Researcher: The starting design is an antibody Fv against a glutaredoxin from Pseudomonadota.

Target: MKSVEIYTSPLCGFCHAAKRLLKQKGVEFSEVNVLTNPGRKQEMIQRANGGYTVPQIFIGETHVGGCDELYALEQAGKLDPLLAA

Starting design: VH: EVQLVESGGGLVQPGGSLRLSCAASGFTISKYDMNWVRQAPGKGLEWVGEIDDEKDGGTTHYAESVKGRFTISRDDSKNSLYLQMNSLKTEDTAVYYCAREDTVREGGNRNLNGFDPWGQGTTVTVSS VL: DIVMTQTPLSLSVTPGQPASISCKSSQSVLKSRGKTFLNWVLQKPGQSPQRLIYEVSKRDSGVPDRFSGSGSGTDFTLKISRVEAEDVGVYYCMQTFAPITFGQGTKLEIK

A model of the two together, with the target as the first chain:
Amino acid sequence: MKSVEIYTSPLCGFCHAAKRLLKQKGVEFSEVNVLTNPGRKQEMIQRANGGYTVPQIFIGETHVGGCDELYALEQAGKLDPLLAA
Amino acid sequence: EVQLVESGGGLVQPGGSLRLSCAASGFTISKYDMNWVRQAPGKGLEWVGEIDDEKDGGTTHYAESVKGRFTISRDDSKNSLYLQMNSLKTEDTAVYYCAREDTVREGGNRNLNGFDPWGQGTTVTVSS
Amino acid sequence: DIVMTQTPLSLSVTPGQPASISCKSSQSVLKSRGKTFLNWVLQKPGQSPQRLIYEVSKRDSGVPDRFSGSGSGTDFTLKISRVEAEDVGVYYCMQTFAPITFGQGTKLEIK
Repeated sequence: MKSVEIYTSPLCGFCHAAKRLLKQKGVEFSEVNVLTNPGRKQEMIQRANGGYTVPQIFIGETHVGGCDELYALEQAGKLDPLLAA
Repeated sequence: EVQLVESGGGLVQPGGSLRLSCAASGFTISKYDMNWVRQAPGKGLEWVGEIDDEKDGGTTHYAESVKGRFTISRDDSKNSLYLQMNSLKTEDTAVYYCAREDTVREGGNRNLNGFDPWGQGTTVTVSS
Repeated sequence: DIVMTQTPLSLSVTPGQPASISCKSSQSVLKSRGKTFLNWVLQKPGQSPQRLIYEVSKRDSGVPDRFSGSGSGTDFTLKISRVEAEDVGVYYCMQTFAPITFGQGTKLEIK
């Protein structure tokens, strides 16, 4: 299974939706709360090529994007192959 | 038997606070996602929020209508779920249910099969 | 949020006759490996809600076989082949794929 990392903030509805989908896949993921870890927000922006909004999701070396992109992968049947490698 | 029993409902004025309890028996509450759902008089069901199981860190999530005012917590030693309600509005008048999300593992995935069980509900009335 | 829309919102049925309730989602309730997390909940008069159907078509324990669920994508249906007096109540569809949302409910009455 590929490693999964998600950058989030408190009370973020899109973050909740993204985590719910990842949970359905039975994958363990690490969550980086950028409000409680301010230095990690700059890290997120760098890894997301300038993306400054949450969530930002990374599967292995792949930057998936945010909630909409994650759900689009699932709806296209591409999320399971990406997680498996 | 698996059972959830809510308590703590009552009459409160707008701007007030109230704390609801949900006692679980027949299962370990921290092993499941637990939810609050409410139903205003004569209306349908509305999801209020959840607390994730212990493996997901017990993270809480809320409906937009209650964010910043409601807080969900869990006391594992008492096998109980709580809903702290602050800054109450008349729109919060409802029967409040706690519910366990039924999660079934199958082929490496988790199936989210709705809520089972539901509690009996406790009534909150927010009125001048 | 995924909006769940039920039709009709009220249904009056002669005992022994069939009933059908539609639930439509605002976006696909996505299948994962052939699973669609669409559920039906019944709230009988004066009672708390109870699970009726999960995974579109699977009856919960103790649910009579006159209840059947079907559908895919955005269109789902609950059917009761022969309505009985004990079936009165409000039926809700509910999706658990995204953050949980319910349909508005369909009130079933005996006429």

How does it sit?

Modeller: Every structure and binding outcome here is computed, and none is measured experimentally. HC and LC mark the binder's heavy and light chains, unprefixed residues are the target's, and numbering is sequential along each chain.

The Fv covers a helix rich in basic residues. HC E50 and HC E101 form salt bridges with R20, while HC D33 and HC D56 pair with K23. HC W47, HC E50 and HC H61 surround H16. LC CDR3 lies along the same helix, hydrogen bonding through its backbone to R20 and Q24, and LC CDR1 reaches K25, Q75 and D80. This design is our first baseline.

Researcher: What does HC D56→Q/LC T96→E do?

Modeller: Predicted affinity falls. Glutamine removes the charge that HC D56 offers K23, and glutamate lengthens the side chain where the LC T96 backbone bonds to R20 and Q24. The mutant cannot be placed reliably, and either mutation could be responsible.

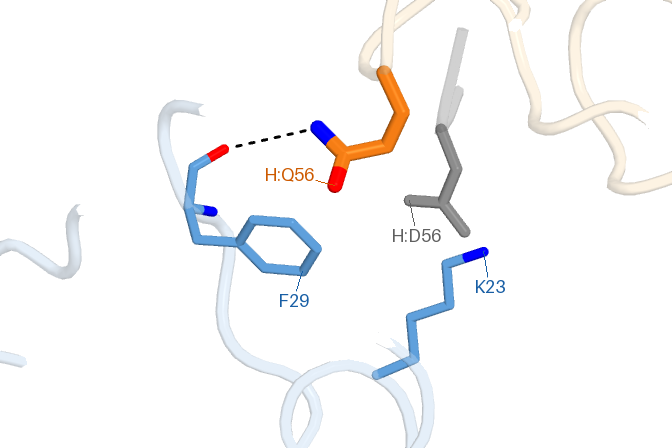
HC D56→Q is shown with the old side chain gray, the new one orange, and target K23 and F29 blue. Each close-up shows one of several predicted models, with close polar atoms joined by dashes; some don't hold up in repeat predictions, and the text doesn't count them.

Researcher: And HC L112→E/LC L30→Y?

Modeller: The pair lowers predicted affinity. In the baseline, HC L112 rests against Q24 and LC L30 against Q75. A charge or a bulky ring may fit these leucine sites poorly, but there is no dependable bound structure to check.

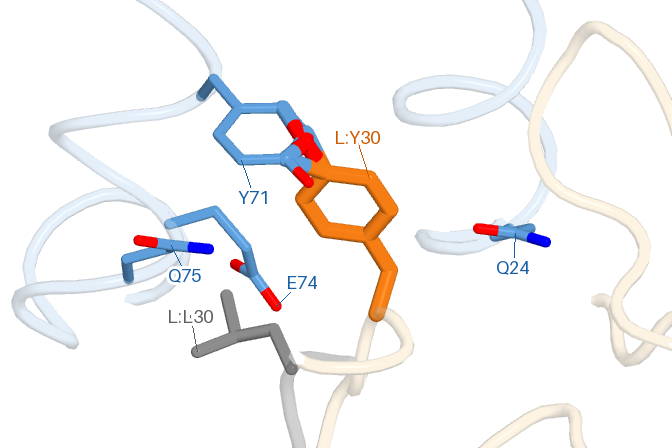
LC L30→Y appears with target Q24, Y71, E74 and Q75.

Researcher: What about LC S28→G?

Modeller: Affinity is predicted to fall. The serine only grazes Q75, and the mutant's placement is uncertain, so contacts do not explain this. Glycine may make LC CDR1 too flexible.

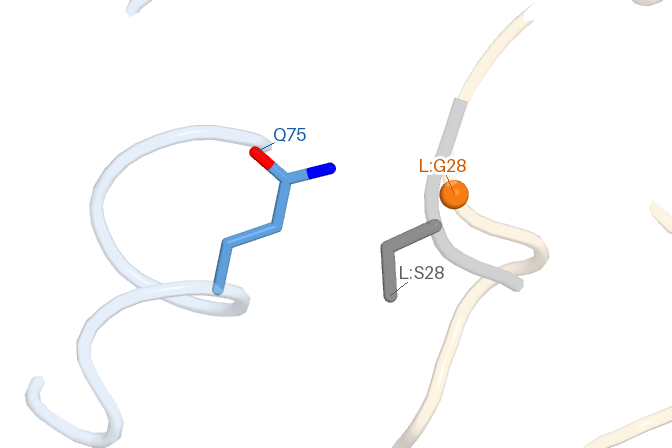
LC S28→G is overlaid on the baseline pose near target Q75.

Researcher: How does LC T96→K fare?

Modeller: Predicted affinity falls here too. The threonine's backbone bonds to R20 and Q24, whereas the lysine mutant has no clear binding position. A long, positive side chain near R20 could plausibly crowd or repel it.

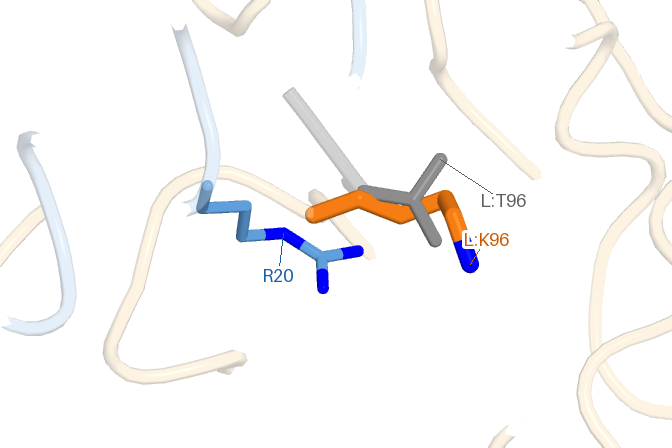
LC T96→K is overlaid on the baseline pose beside target R20.

Researcher: What happens with LC P99→L?

Modeller: It brings a fall in predicted affinity. Proline nestles against H16 and A17, and its ring restricts the loop's backbone. Leucine remains hydrophobic but loses that restraint, which may be why no convincing complex emerges.

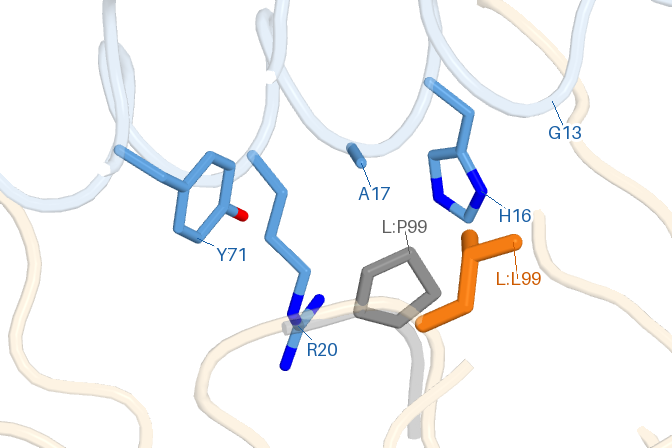
LC P99→L is overlaid on the baseline pose with target G13, H16, A17, R20 and Y71.

Researcher: And LC A98→Y?

Modeller: Computed affinity falls. The alanine's backbone hydrogen bonds to R20, and a tyrosine ring may be too large for that close approach. Its own contacts cannot be assigned with confidence.

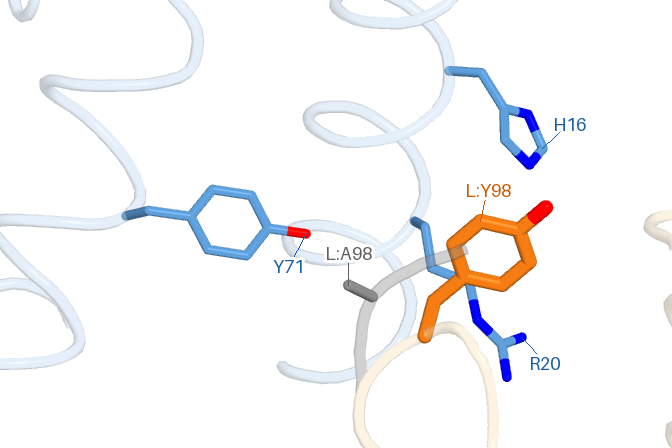
LC A98→Y appears with target H16, R20 and Y71.

Researcher: What comes of HC L112→T/LC I100→Y?

Modeller: This mutant falls below the baseline in predicted affinity. HC L112 normally leans on Q24, and LC I100 on R20. Threonine might leave a gap and tyrosine might crowd the arginine, but the pose is unreliable and their effects cannot be separated.

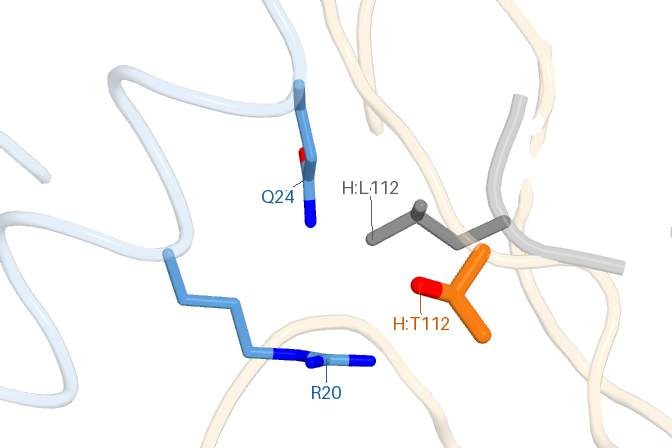
HC L112→T is overlaid on the baseline pose with target R20 and Q24.

Researcher: How about HC E50→D/LC P99→D?

Modeller: Predicted affinity drops. HC E50 hydrogen bonds to H16 and pairs with R20, and aspartate keeps its charge with less reach. The LC mutation puts a charge where proline meets H16 and A17. Either could hurt, and the new arrangement is unresolved.

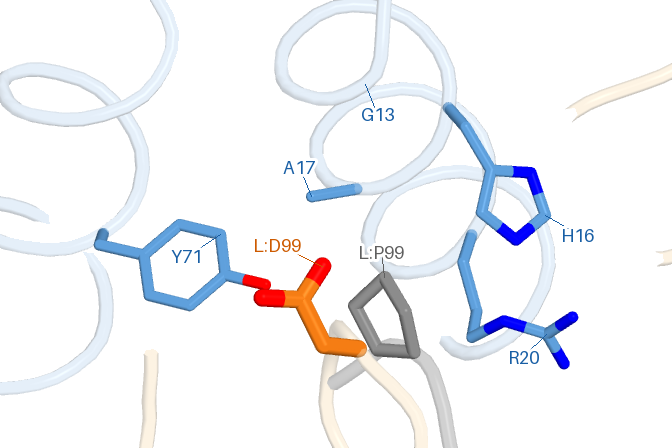
LC P99→D appears with target G13, H16, A17, R20 and Y71.

Researcher: And LC T96→S/LC P99→H?

Modeller: Again, predicted affinity falls. Neither the backbone bonds to R20 and Q24 nor the packing against H16 and A17 can be confirmed in the mutant. Every mutant replacing LC P99 loses ground, suggesting that proline shapes this loop, though only leucine is tested alone.

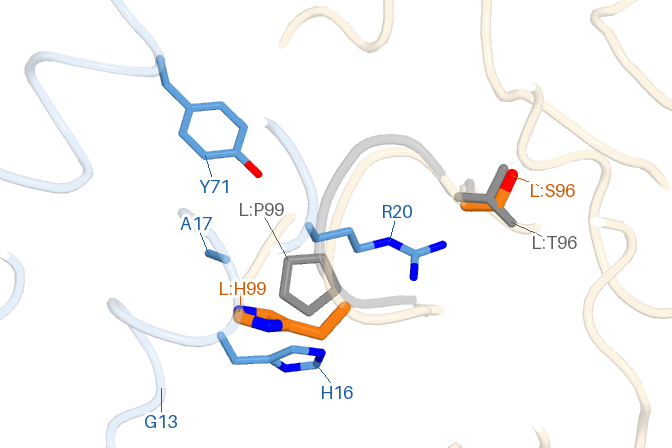
LC T96→S/LC P99→H is overlaid on the baseline pose with target H16, A17, R20 and Y71.

Researcher: What does LC F97→E do?

Modeller: Predicted affinity rises, and this mutant becomes the baseline. Phenylalanine lies against L21, Q24, Y71 and E74, while glutamate only brushes R20, Q24 and Y71. Salt bridges appear elsewhere: HC D33 with R20, HC E50 with K23, and HC D52 with K19. Meanwhile HC D56 releases K23, and the hydrogen bonds from HC R110 to Q24 and LC S32 to K25 disappear. Removing the ring may let the acidic HC surface settle better against the basic helix.

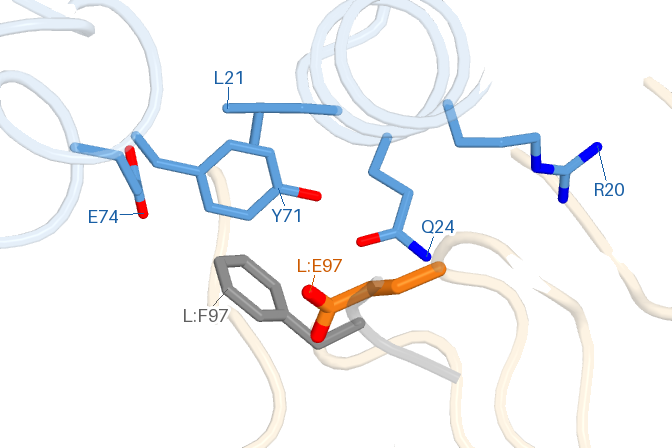
LC F97→E appears with target R20, L21, Q24, Y71 and E74.

Researcher: What about HC K55→S/HC G108→S?

Modeller: Predicted affinity falls sharply. HC K55 only skims E28 and F29, as HC G108 does G26, and the mutant has no trustworthy pose, so contacts explain little. Perhaps the lysine's charge complements E28, or HC CDR3 needs a turn that glycine makes easily.

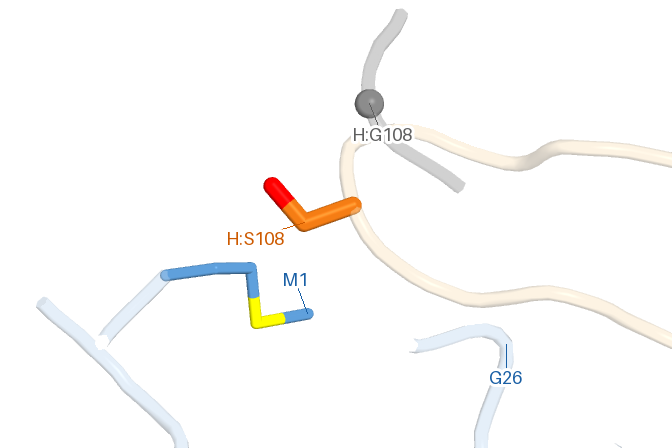
HC G108→S is overlaid on the baseline pose with target M1 and G26.

Researcher: And LC L30→T/LC F37→Y?

Modeller: Together they raise predicted affinity, and both join the baseline. LC L30, by now resting on L21 and E74, becomes a threonine with no lasting target contact, and LC K31 takes over that surface. LC S32 gains a backbone hydrogen bond to E74, giving up its bond to the Q24 backbone and its packing against K25. LC Y37 meets Q24 as phenylalanine does. A rearranged LC CDR1 may explain the gain, but neither mutation can be credited alone.

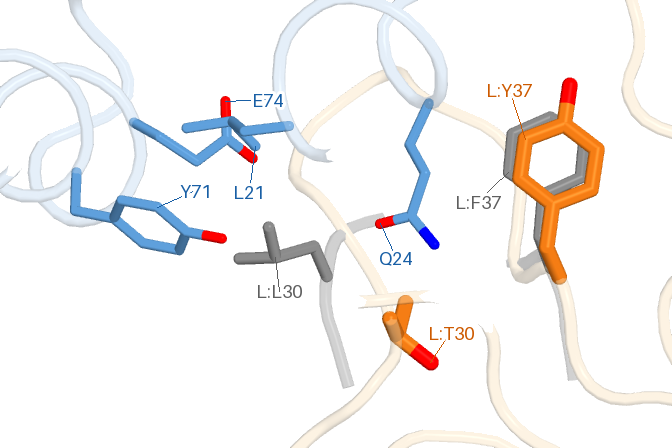
LC L30→T/LC F37→Y appears with target L21, Q24, Y71 and E74.

Researcher: How does HC L112→Y/LC K31→D fare?

Modeller: There is a large fall in predicted affinity. Tyrosine trades leucine's contact with K23 and Q24 for packing against R20 and Q24 and hydrogen bonds to their backbones. Where LC K31 covers L21 and E74, aspartate bonds to Q24 and puts its negative charge near E74. The pose shifts, bringing HC R110 close to the likewise positive K23. HC D33 and HC E50 lose their salt bridges to R20, and HC D52 loses its bridge to K19. New hydrogen bonds to Q24 from HC R110 and LC Y37 apparently cannot compensate.

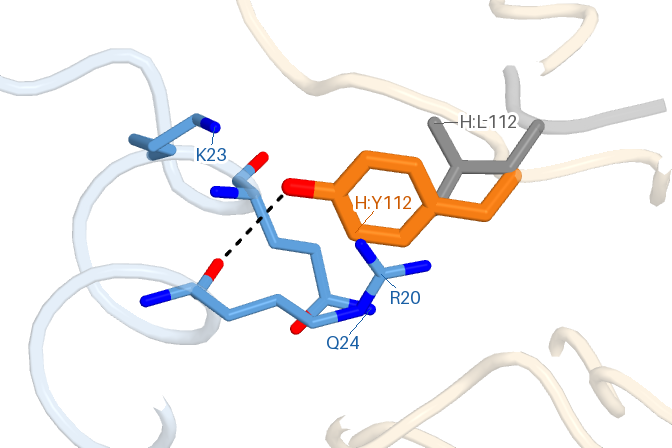
HC L112→Y appears with target R20, K23 and Q24, with the baseline overlaid on the mutant's pose.

Researcher: And HC L112→Y alone?

Modeller: It is enough to make predicted affinity fall steeply. Leucine fits against K23 and Q24, while this mutant finds no settled position. Alongside the paired glutamate and threonine mutants, this suggests a preference for a medium-sized aliphatic side chain.

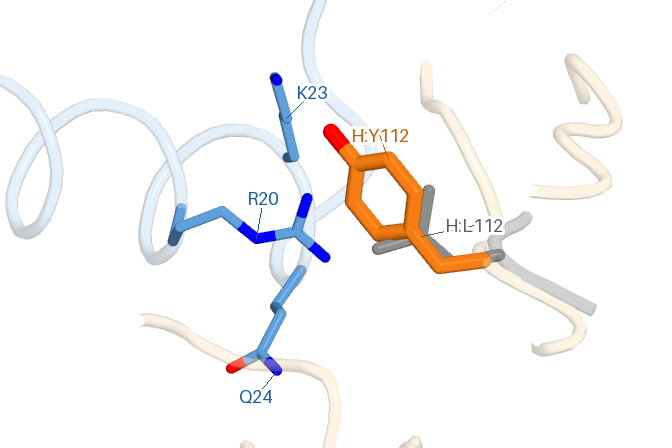
HC L112→Y is overlaid on the baseline pose with target R20, K23 and Q24.

Researcher: What about LC K31→D/LC E97→F?

Modeller: Predicted affinity falls far below the baseline. Aspartate again replaces lysine's packing with a bond to Q24 and a like charge near E74. Phenylalanine contacts Q24 and Y71 but cannot make glutamate's hydrogen bond to Y71. Some starting contacts return, including HC D56 with K23, while the bridges from HC D33 to R20 and HC D52 to K19 vanish. That fits a reversal of the earlier gain at LC position 97, though either mutation may contribute.

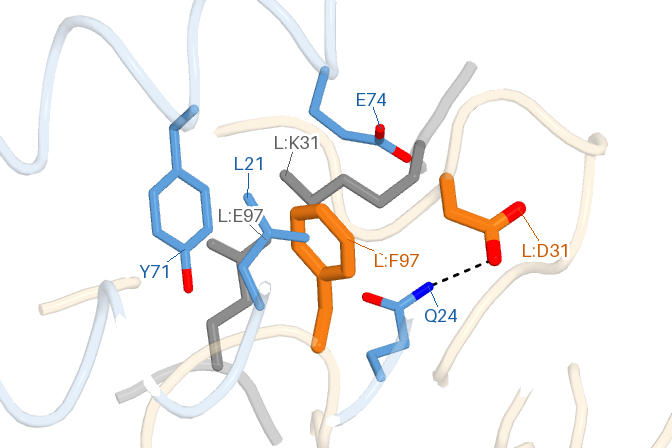
LC K31→D/LC E97→F appears with target L21, Q24, Y71 and E74, with the baseline overlaid on the mutant's pose.

Researcher: Which design is best overall?

Modeller: The one carrying LC L30→T/LC F37→Y/LC F97→E. Its predicted affinity is far above the start's, and its interface is modelled with moderate confidence.

Final design: VH: EVQLVESGGGLVQPGGSLRLSCAASGFTISKYDMNWVRQAPGKGLEWVGEIDDEKDGGTTHYAESVKGRFTISRDDSKNSLYLQMNSLKTEDTAVYYCAREDTVREGGNRNLNGFDPWGQGTTVTVSS VL: DIVMTQTPLSLSVTPGQPASISCKSSQSVTKSRGKTYLNWVLQKPGQSPQRLIYEVSKRDSGVPDRFSGSGSGTDFTLKISRVEAEDVGVYYCMQTEAPITFGQGTKLEIK

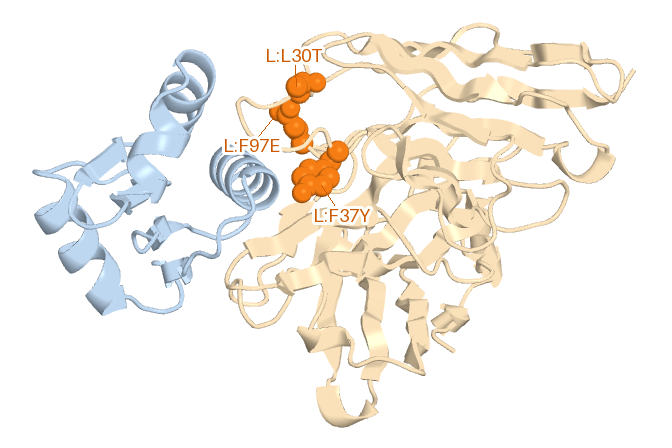
The final complex shows the target in pale blue and the binder in pale orange, with side chains that differ from the start as orange spheres.

Researcher: What does this target want from a binder?

Modeller: The predictions favor acids facing K19, R20 and K23, supplied by HC D33, HC E50, HC D52 and HC E101. Basic residues suit the acidic flanks, with HC R105 and HC R110 at E28 and LC K31 near E74. The rings of HC W47 and HC H61 cover H16, while aliphatic HC L112 and aromatic LC Y37 meet Q24.

In LC CDR3, they favor threonine at 96, glutamate over phenylalanine at 97, small alanine at 98 and proline at 99. They disfavor tyrosine at HC 112 or LC 98, glycine at LC 28 and, on evidence from paired mutations only, an acid at LC 31 beside E74. Extra local contacts appear to be a poor trade when they cost salt bridges to the basic helix.